Engineer: An arginine in a target loop meets both a helix and a strand of our 82-residue minibinder. The target is a sulfotransferase family protein from Gammaproteobacteria.

Target sequence: MTSKLTEVSTPPQAAMPKSTLANEQENKVFIIGLPRTGTTSVSVALLEQGLTVAHQAFTKQAFMLADAVSDAPCFSDYQQLDKLFPNAKFVYLDRPLDKWLPSMQMLLGRMLVHLDKDKGRFHPVMKRSFNHCFDIWQVEDVFDEAHLTACYQRHQQQVMSYFAGRDDFISIDISVTGSLAKLLQFIDLAKPDTAEFRQLQYPQLQSQPQNFPQLNFPQLNFPQLNTGRNVASWDEYKHPNKISANASGPDKRKFFDYRL

Starting binder: MLDEEYSEEVQKVIDEIEEFWRKNFDAENFFEELDKLFEKLEKAMAKSEEWKEFKKEHPGVPDNAKALQGITDGEVFIEFKP

Computed backbone of the complex, before any changes:
Amino acid sequence: MTSKLTEVSTPPQAAMPKSTLANEQENKVFIIGLPRTGTTSVSVALLEQGLTVAHQAFTKQAFMLADAVSDAPCFSDYQQLDKLFPNAKFVYLDRPLDKWLPSMQMLLGRMLVHLDKDKGRFHPVMKRSFNHCFDIWQVEDVFDEAHLTACYQRHQQQVMSYFAGRDDFISIDISVTGSLAKLLQFIDLAKPDTAEFRQLQYPQLQSQPQNFPQLNFPQLNFPQLNTGRNVASWDEYKHPNKISANASGPDKRKFFDYRL
Amino acid sequence: MLDEEYSEEVQKVIDEIEEFWRKNFDAENFFEELDKLFEKLEKAMAKSEEWKEFKKEHPGVPDNAKALQGITDGEVFIEFKP
Repeated sequence: MTSKLTEVSTPPQAAMPKSTLANEQENKVFIIGLPRTGTTSVSVALLEQGLTVAHQAFTKQAFMLADAVSDAPCFSDYQQLDKLFPNAKFVYLDRPLDKWLPSMQMLLGRMLVHLDKDKGRFHPVMKRSFNHCFDIWQVEDVFDEAHLTACYQRHQQQVMSYFAGRDDFISIDISVTGSLAKLLQFIDLAKPDTAEFRQLQYPQLQSQPQNFPQLNFPQLNFPQLNTGRNVASWDEYKHPNKISANASGPDKRKFFDYRL
Repeated sequence: MLDEEYSEEVQKVIDEIEEFWRKNFDAENFFEELDKLFEKLEKAMAKSEEWKEFKKEHPGVPDNAKALQGITDGEVFIEFKP
């Protein structure tokens, strides 16, 4: 009998109004920064906010299960994802080029053998996503500084052009104080059943266990632990809300049909 | 149908690959040993009922075709493609 019931069935704790918003549309969050812009740190922060997170996603099911997806294929496929998930929000990670270059060179040094078109063991979606952005299969020297600079600038320019003027896009630099709070305000997601944990977050109760960084306080920075090392550091981080990049579902492990 | 229903022999090799990846990622022989494990997976997959059923449903697939298989982010993937 909801038509005439104007009664407040919700406790005055408005911190829970987001629980009903969870069924509005799974407002996906896509983290579309290039590798080495802090995608692992952001993914960990979102896990600790109670979201389900896939750091990389190569199946339809991974996208369906995750509240947030980061890294491949988001940095290459953001236009196609925008069409597939019209209520999604997009987060660009803006790392200064002079910091990004050496980190990206180090990553490629470890990954390149797996990115080979024919013999590489990485998922085909990952391989083609890296190739799309960095010309892995054709460039003479993928480590060349001028080449990587051009790739970084092209990706940034294309992202900024595509999202120009949109309210569902934000750019952050995770090394800047307040960037986590800015992200959390932008995504405006309800906390799941950790509301009791969130209730303990008001100022007088900031004595929560140190195992969880205090990521929802405006002055908190993203985690600076070794969680952001290379590819293996995400695998080493344990959390019940991690979504497998290869999650299987009704369509098994198929990916979407679109083309880049 | 459901990927969690791999035959016991296939799942055992999957588990072996994932454990190797976690423990040995920085090892000097990493890729050579990883390739040997994937050869083992290919052999197990070729005998599996799930692969045989897939080929019956897709007669255009060559007799010597192999499932697409690899590892990303510490997790083995196997995809049957026509």

Analyst: That is target Arg121, which forms a salt bridge with binder Asp35, lies against Phe38 and shares a backbone hydrogen bond with Ile71. All structures and outcomes here are computed predictions, not measurements.

Engineer: What does Asp3→Trp + Asp73→Gln + Phe77→Val do to the binder?

Analyst: It is predicted to bind worse, and its placement is uncertain. Phe77 originally rests against target Phe122, His123, Pro124 and Asn246. Valine may cover that patch poorly, though the other substitutions could contribute.

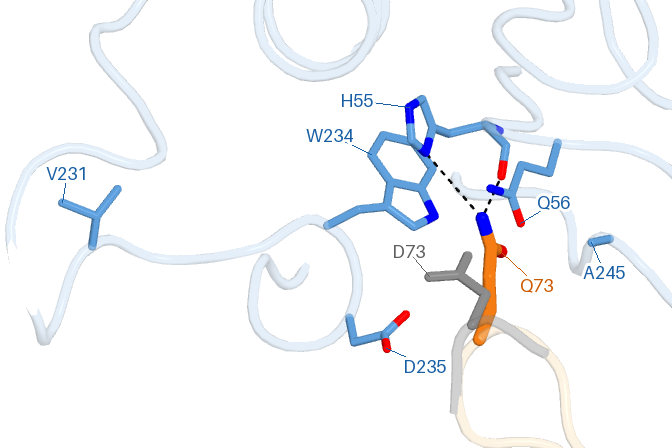
Asp73→Gln near target Gln56, Trp234 and Asp235, with the old side chain gray, the new orange and target residues blue. Throughout, dashed lines are the polar contacts of just the one model drawn; the description keeps to bonds found in a majority of the models.

Engineer: And Ala27→Ser + Glu28→Pro + Asp73→Arg?

Analyst: The modelled interaction gets stronger, making this design the reference. Asp73 only grazes the target, whereas arginine lies against target Gln56 and Trp234 and forms a salt bridge with Asp235. Binder loop positions 27 and 28 make no lasting contact before or after.

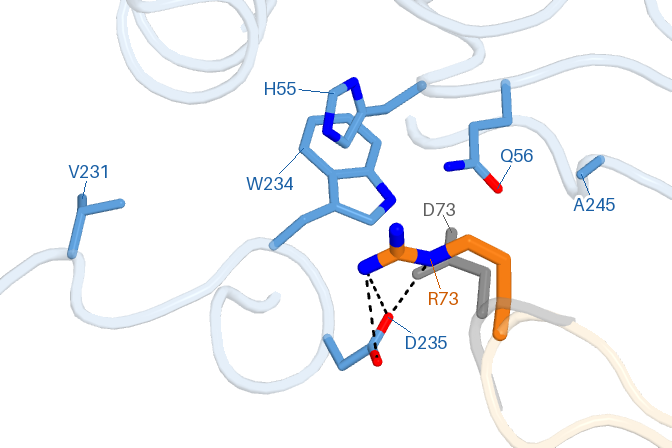
Asp73→Arg beside target Gln56, Trp234 and Asp235.

Engineer: What about Arg73→Asp alone?

Analyst: That design is predicted to bind worse. The binder shifts, losing the arginine's packing and salt bridge. This isolates Arg73 as useful, probably because a long, positive side chain suits target Asp235 better than a short, negative one.

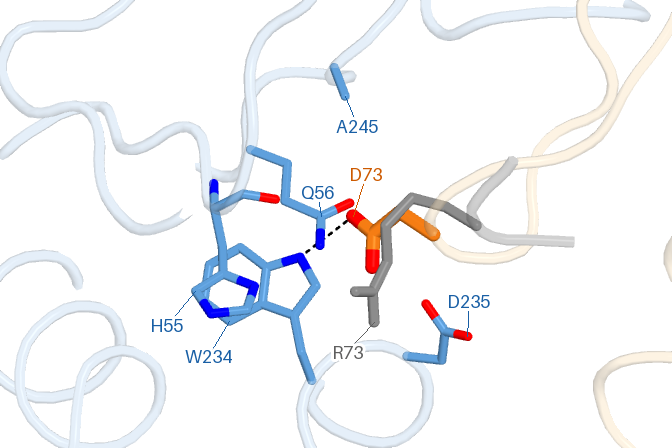
Arg73→Asp near target His55, Trp234 and Asp235.

Engineer: Leu68→Val + Ile71→Ser + Thr72→Val, in the first strand?

Analyst: The modelled interaction gets far weaker, with no reliable binding position. In the reference, Leu68 touches target Pro124, while Thr72 nestles against target Phe58, Phe122 and Met126 and hydrogen-bonds to the His123 backbone. Losing threonine's hydroxyl is one possible cause.

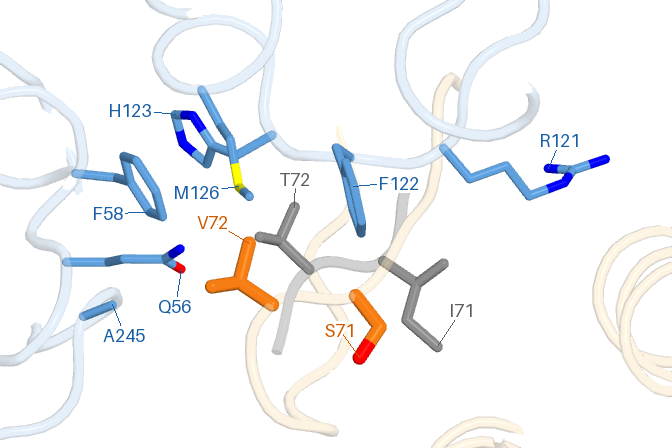
Ile71→Ser + Thr72→Val near target Phe58, Arg121 and His123.

Engineer: How does Tyr6→Val + Gln69→Trp + Glu75→Gln fare?

Analyst: It is predicted to bind worse. Position 6 loses its hydrogen bond to target Arg253, and position 75 keeps its bond to target Ser244 but not Asn246. Trp69 packs against and backbone-bonds to target Arg121, which glutamine only brushes. As the binder shifts, its Phe25 reaches target Val231, but its Trp21 leaves target His114 and Phe122, and the Asp35 salt bridge breaks. The losses apparently outweigh the gains.

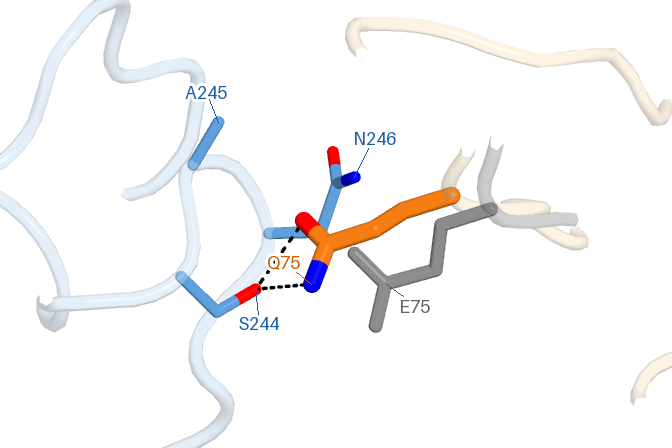
Glu75→Gln beside target Ser244 and Asn246.

Engineer: Phe31→Leu + Phe38→Asp + Thr72→Trp?

Analyst: This design is predicted to bind far worse and cannot be placed confidently. In the reference's second helix, Phe31 contacts target Val113 and His114, and Phe38 covers target Arg121. Aspartate removes that aromatic cover, and tryptophan may overfill threonine's site, but neither effect is isolated.

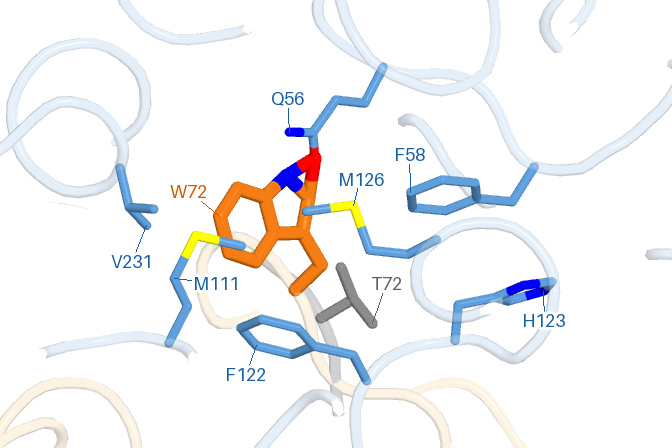
Thr72→Trp among target Phe58, Phe122 and Met126.

Engineer: What happens with Glu75→Lys?

Analyst: The modelled interaction gets much weaker, leaving no dependable pose. Glu75, in the second strand, hydrogen-bonds to target Ser244 and Asn246. Lysine reverses the charge and its side chain cannot accept hydrogen bonds, which plausibly explains the loss.

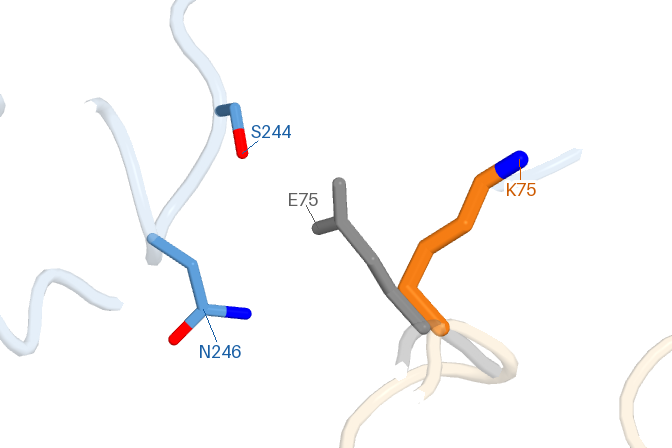
Glu75→Lys beside target Ser244 and Asn246.

Engineer: And Gly70→Ala?

Analyst: It is predicted to bind far worse, with its placement unresolved. Gly70 hardly touches target Arg121, so contacts don't explain this. The strand may need glycine's backbone freedom or lack room for a methyl group.

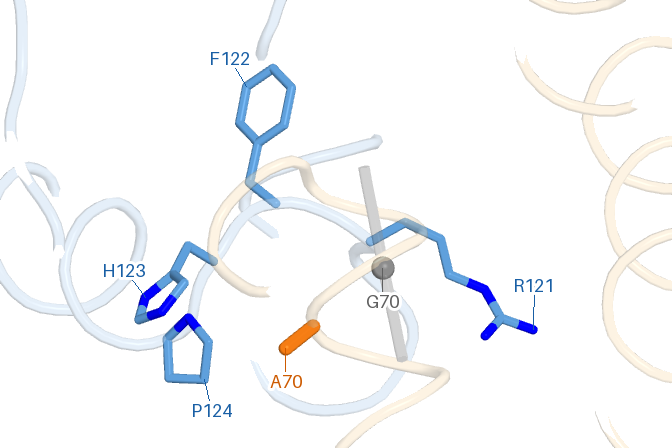
Gly70→Ala laid onto the reference pose, near target Arg121 through Pro124.

Engineer: Glu4→Ala + Phe38→Leu + Phe77→Leu?

Analyst: Here the modelled interaction gets far weaker, and no trustworthy arrangement emerges. Glu4 has no stable contact to lose, so suspicion falls on the rings. Leucine may not replace their flat faces against target Arg121 through Pro124.

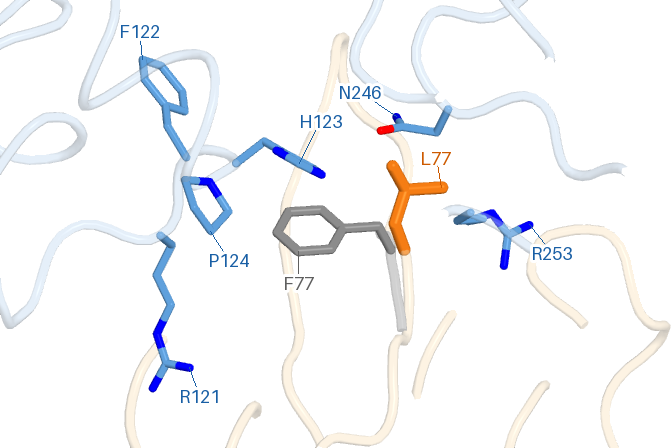
Phe77→Leu laid onto the reference pose, near target Phe122, His123 and Pro124.

Engineer: What about Met1→Trp?

Analyst: Predicted binding is about the same, so the reference stays. Either residue at the binder's tip merely skims target Ser248.

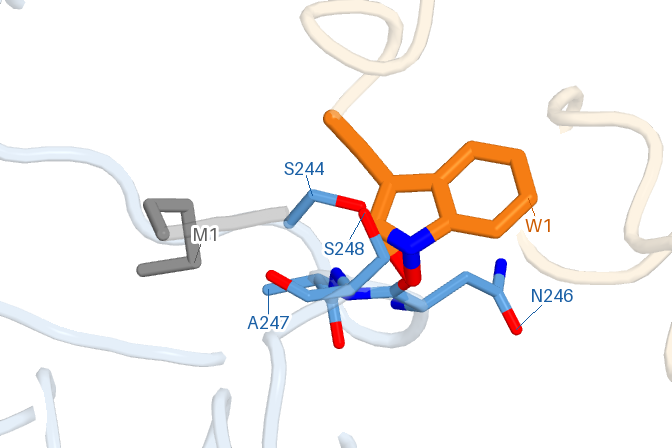
Met1→Trp near target Ser248, with the old binder laid onto the new pose.

Engineer: Ile71→Gly?

Analyst: The modelled interaction gets weaker. The backbone bond to target Arg121 disappears, as does binder Thr72's bond to target His123. Glycine has the same backbone bonding groups, so isoleucine probably helps by holding the strand in shape.

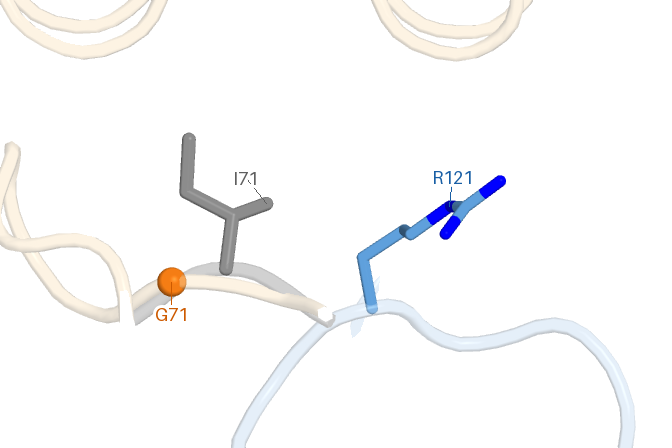
Ile71→Gly beside target Arg121.

Engineer: And Phe31→Val?

Analyst: This design is predicted to bind far better and becomes the reference. Phenylalanine touches target Val113 and His114, while valine touches only Val113. A compact hydrophobic group may let the helix sit more comfortably, but the contacts alone don't explain so large a gain.

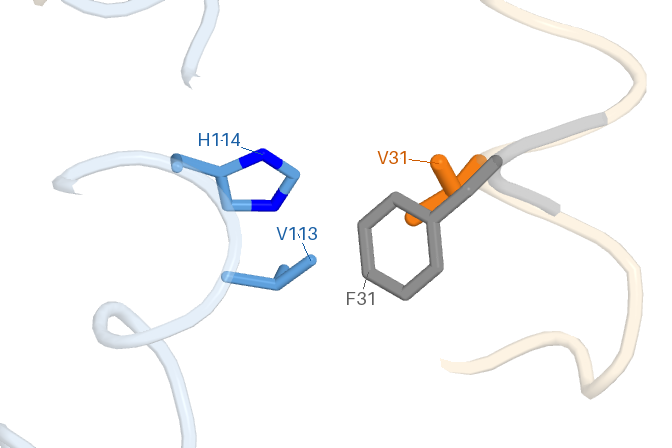
Phe31→Val beside target Val113 and His114.

Engineer: How about Glu4→Asp?

Analyst: The modelled interaction is essentially unchanged, and the substitution is not kept. The pose shifts and this previously unengaged loop position meets target Met1, with no evident benefit.

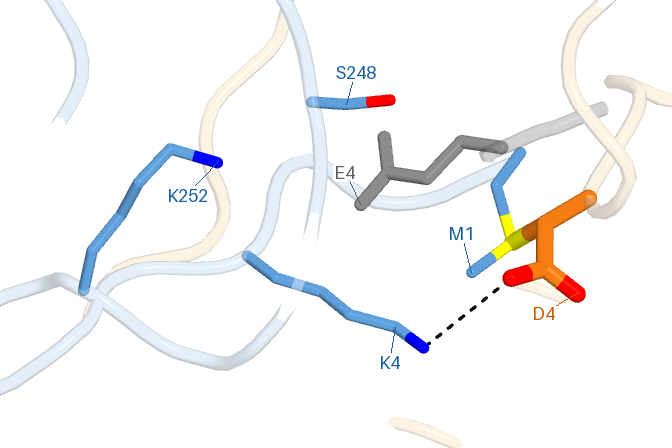
Glu4→Asp near target Met1, Lys4, Ser248 and Lys252.

Engineer: Asp3→Glu + Thr72→Met + Arg73→Asp?

Analyst: It is predicted to bind far worse. In a shifted pose, methionine keeps threonine's hydrophobic neighbours but loses the hydrogen bonds to target His123 and Asn246. Position 73 gives up its bond to target His55, packing against Gln56 and salt bridge with Asp235. Position 3 loses only glancing contacts, making the other two substitutions likelier causes.

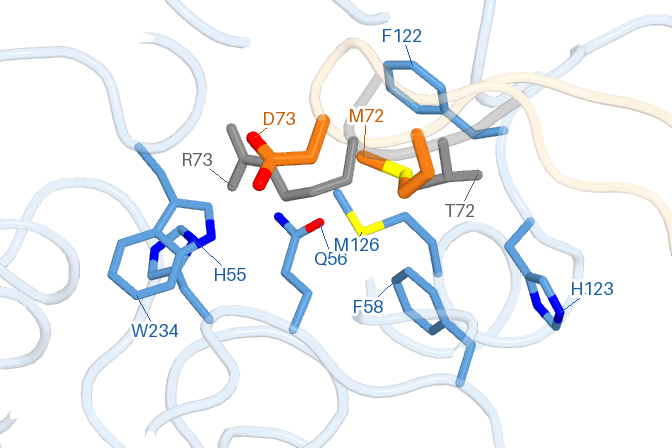
Thr72→Met + Arg73→Asp near target His55, Phe58, Phe122 and Trp234.

Engineer: Which design comes out best overall?

Analyst: The one carrying Ala27→Ser + Glu28→Pro + Phe31→Val + Asp73→Arg. It is predicted to bind far better than the start, with a confidently modelled interface.

Final binder: MLDEEYSEEVQKVIDEIEEFWRKNFDSPNFVEELDKLFEKLEKAMAKSEEWKEFKKEHPGVPDNAKALQGITRGEVFIEFKP

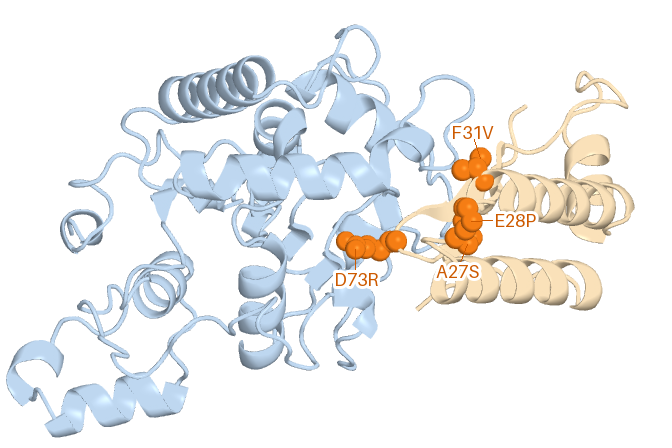
The final complex, with the target pale blue, the binder pale orange and side chains that differ from the start as orange spheres.

Engineer: So what does this target want from a binder?

Analyst: The predictions favor a strand fitted against the target loop from Arg121 to Pro124, with glycine at binder position 70, isoleucine at 71, and threonine at 72 for both packing and hydrogen bonding. Next to these, they favor positive Arg73 facing target Asp235 and the acceptor Glu75 facing target Ser244 and Asn246.

On the second helix, compact Val31 suits target Val113, while binder Asp35 and Phe38 engage target Arg121. Aromatic rings at binder positions 38 and 77 look worth keeping, although they, like Thr72, change only alongside other substitutions. The predictions argue against aspartate at 73, lysine at 75, alanine at 70 and glycine at 71, and show little to gain from the single substitutions near the binder's N-terminus.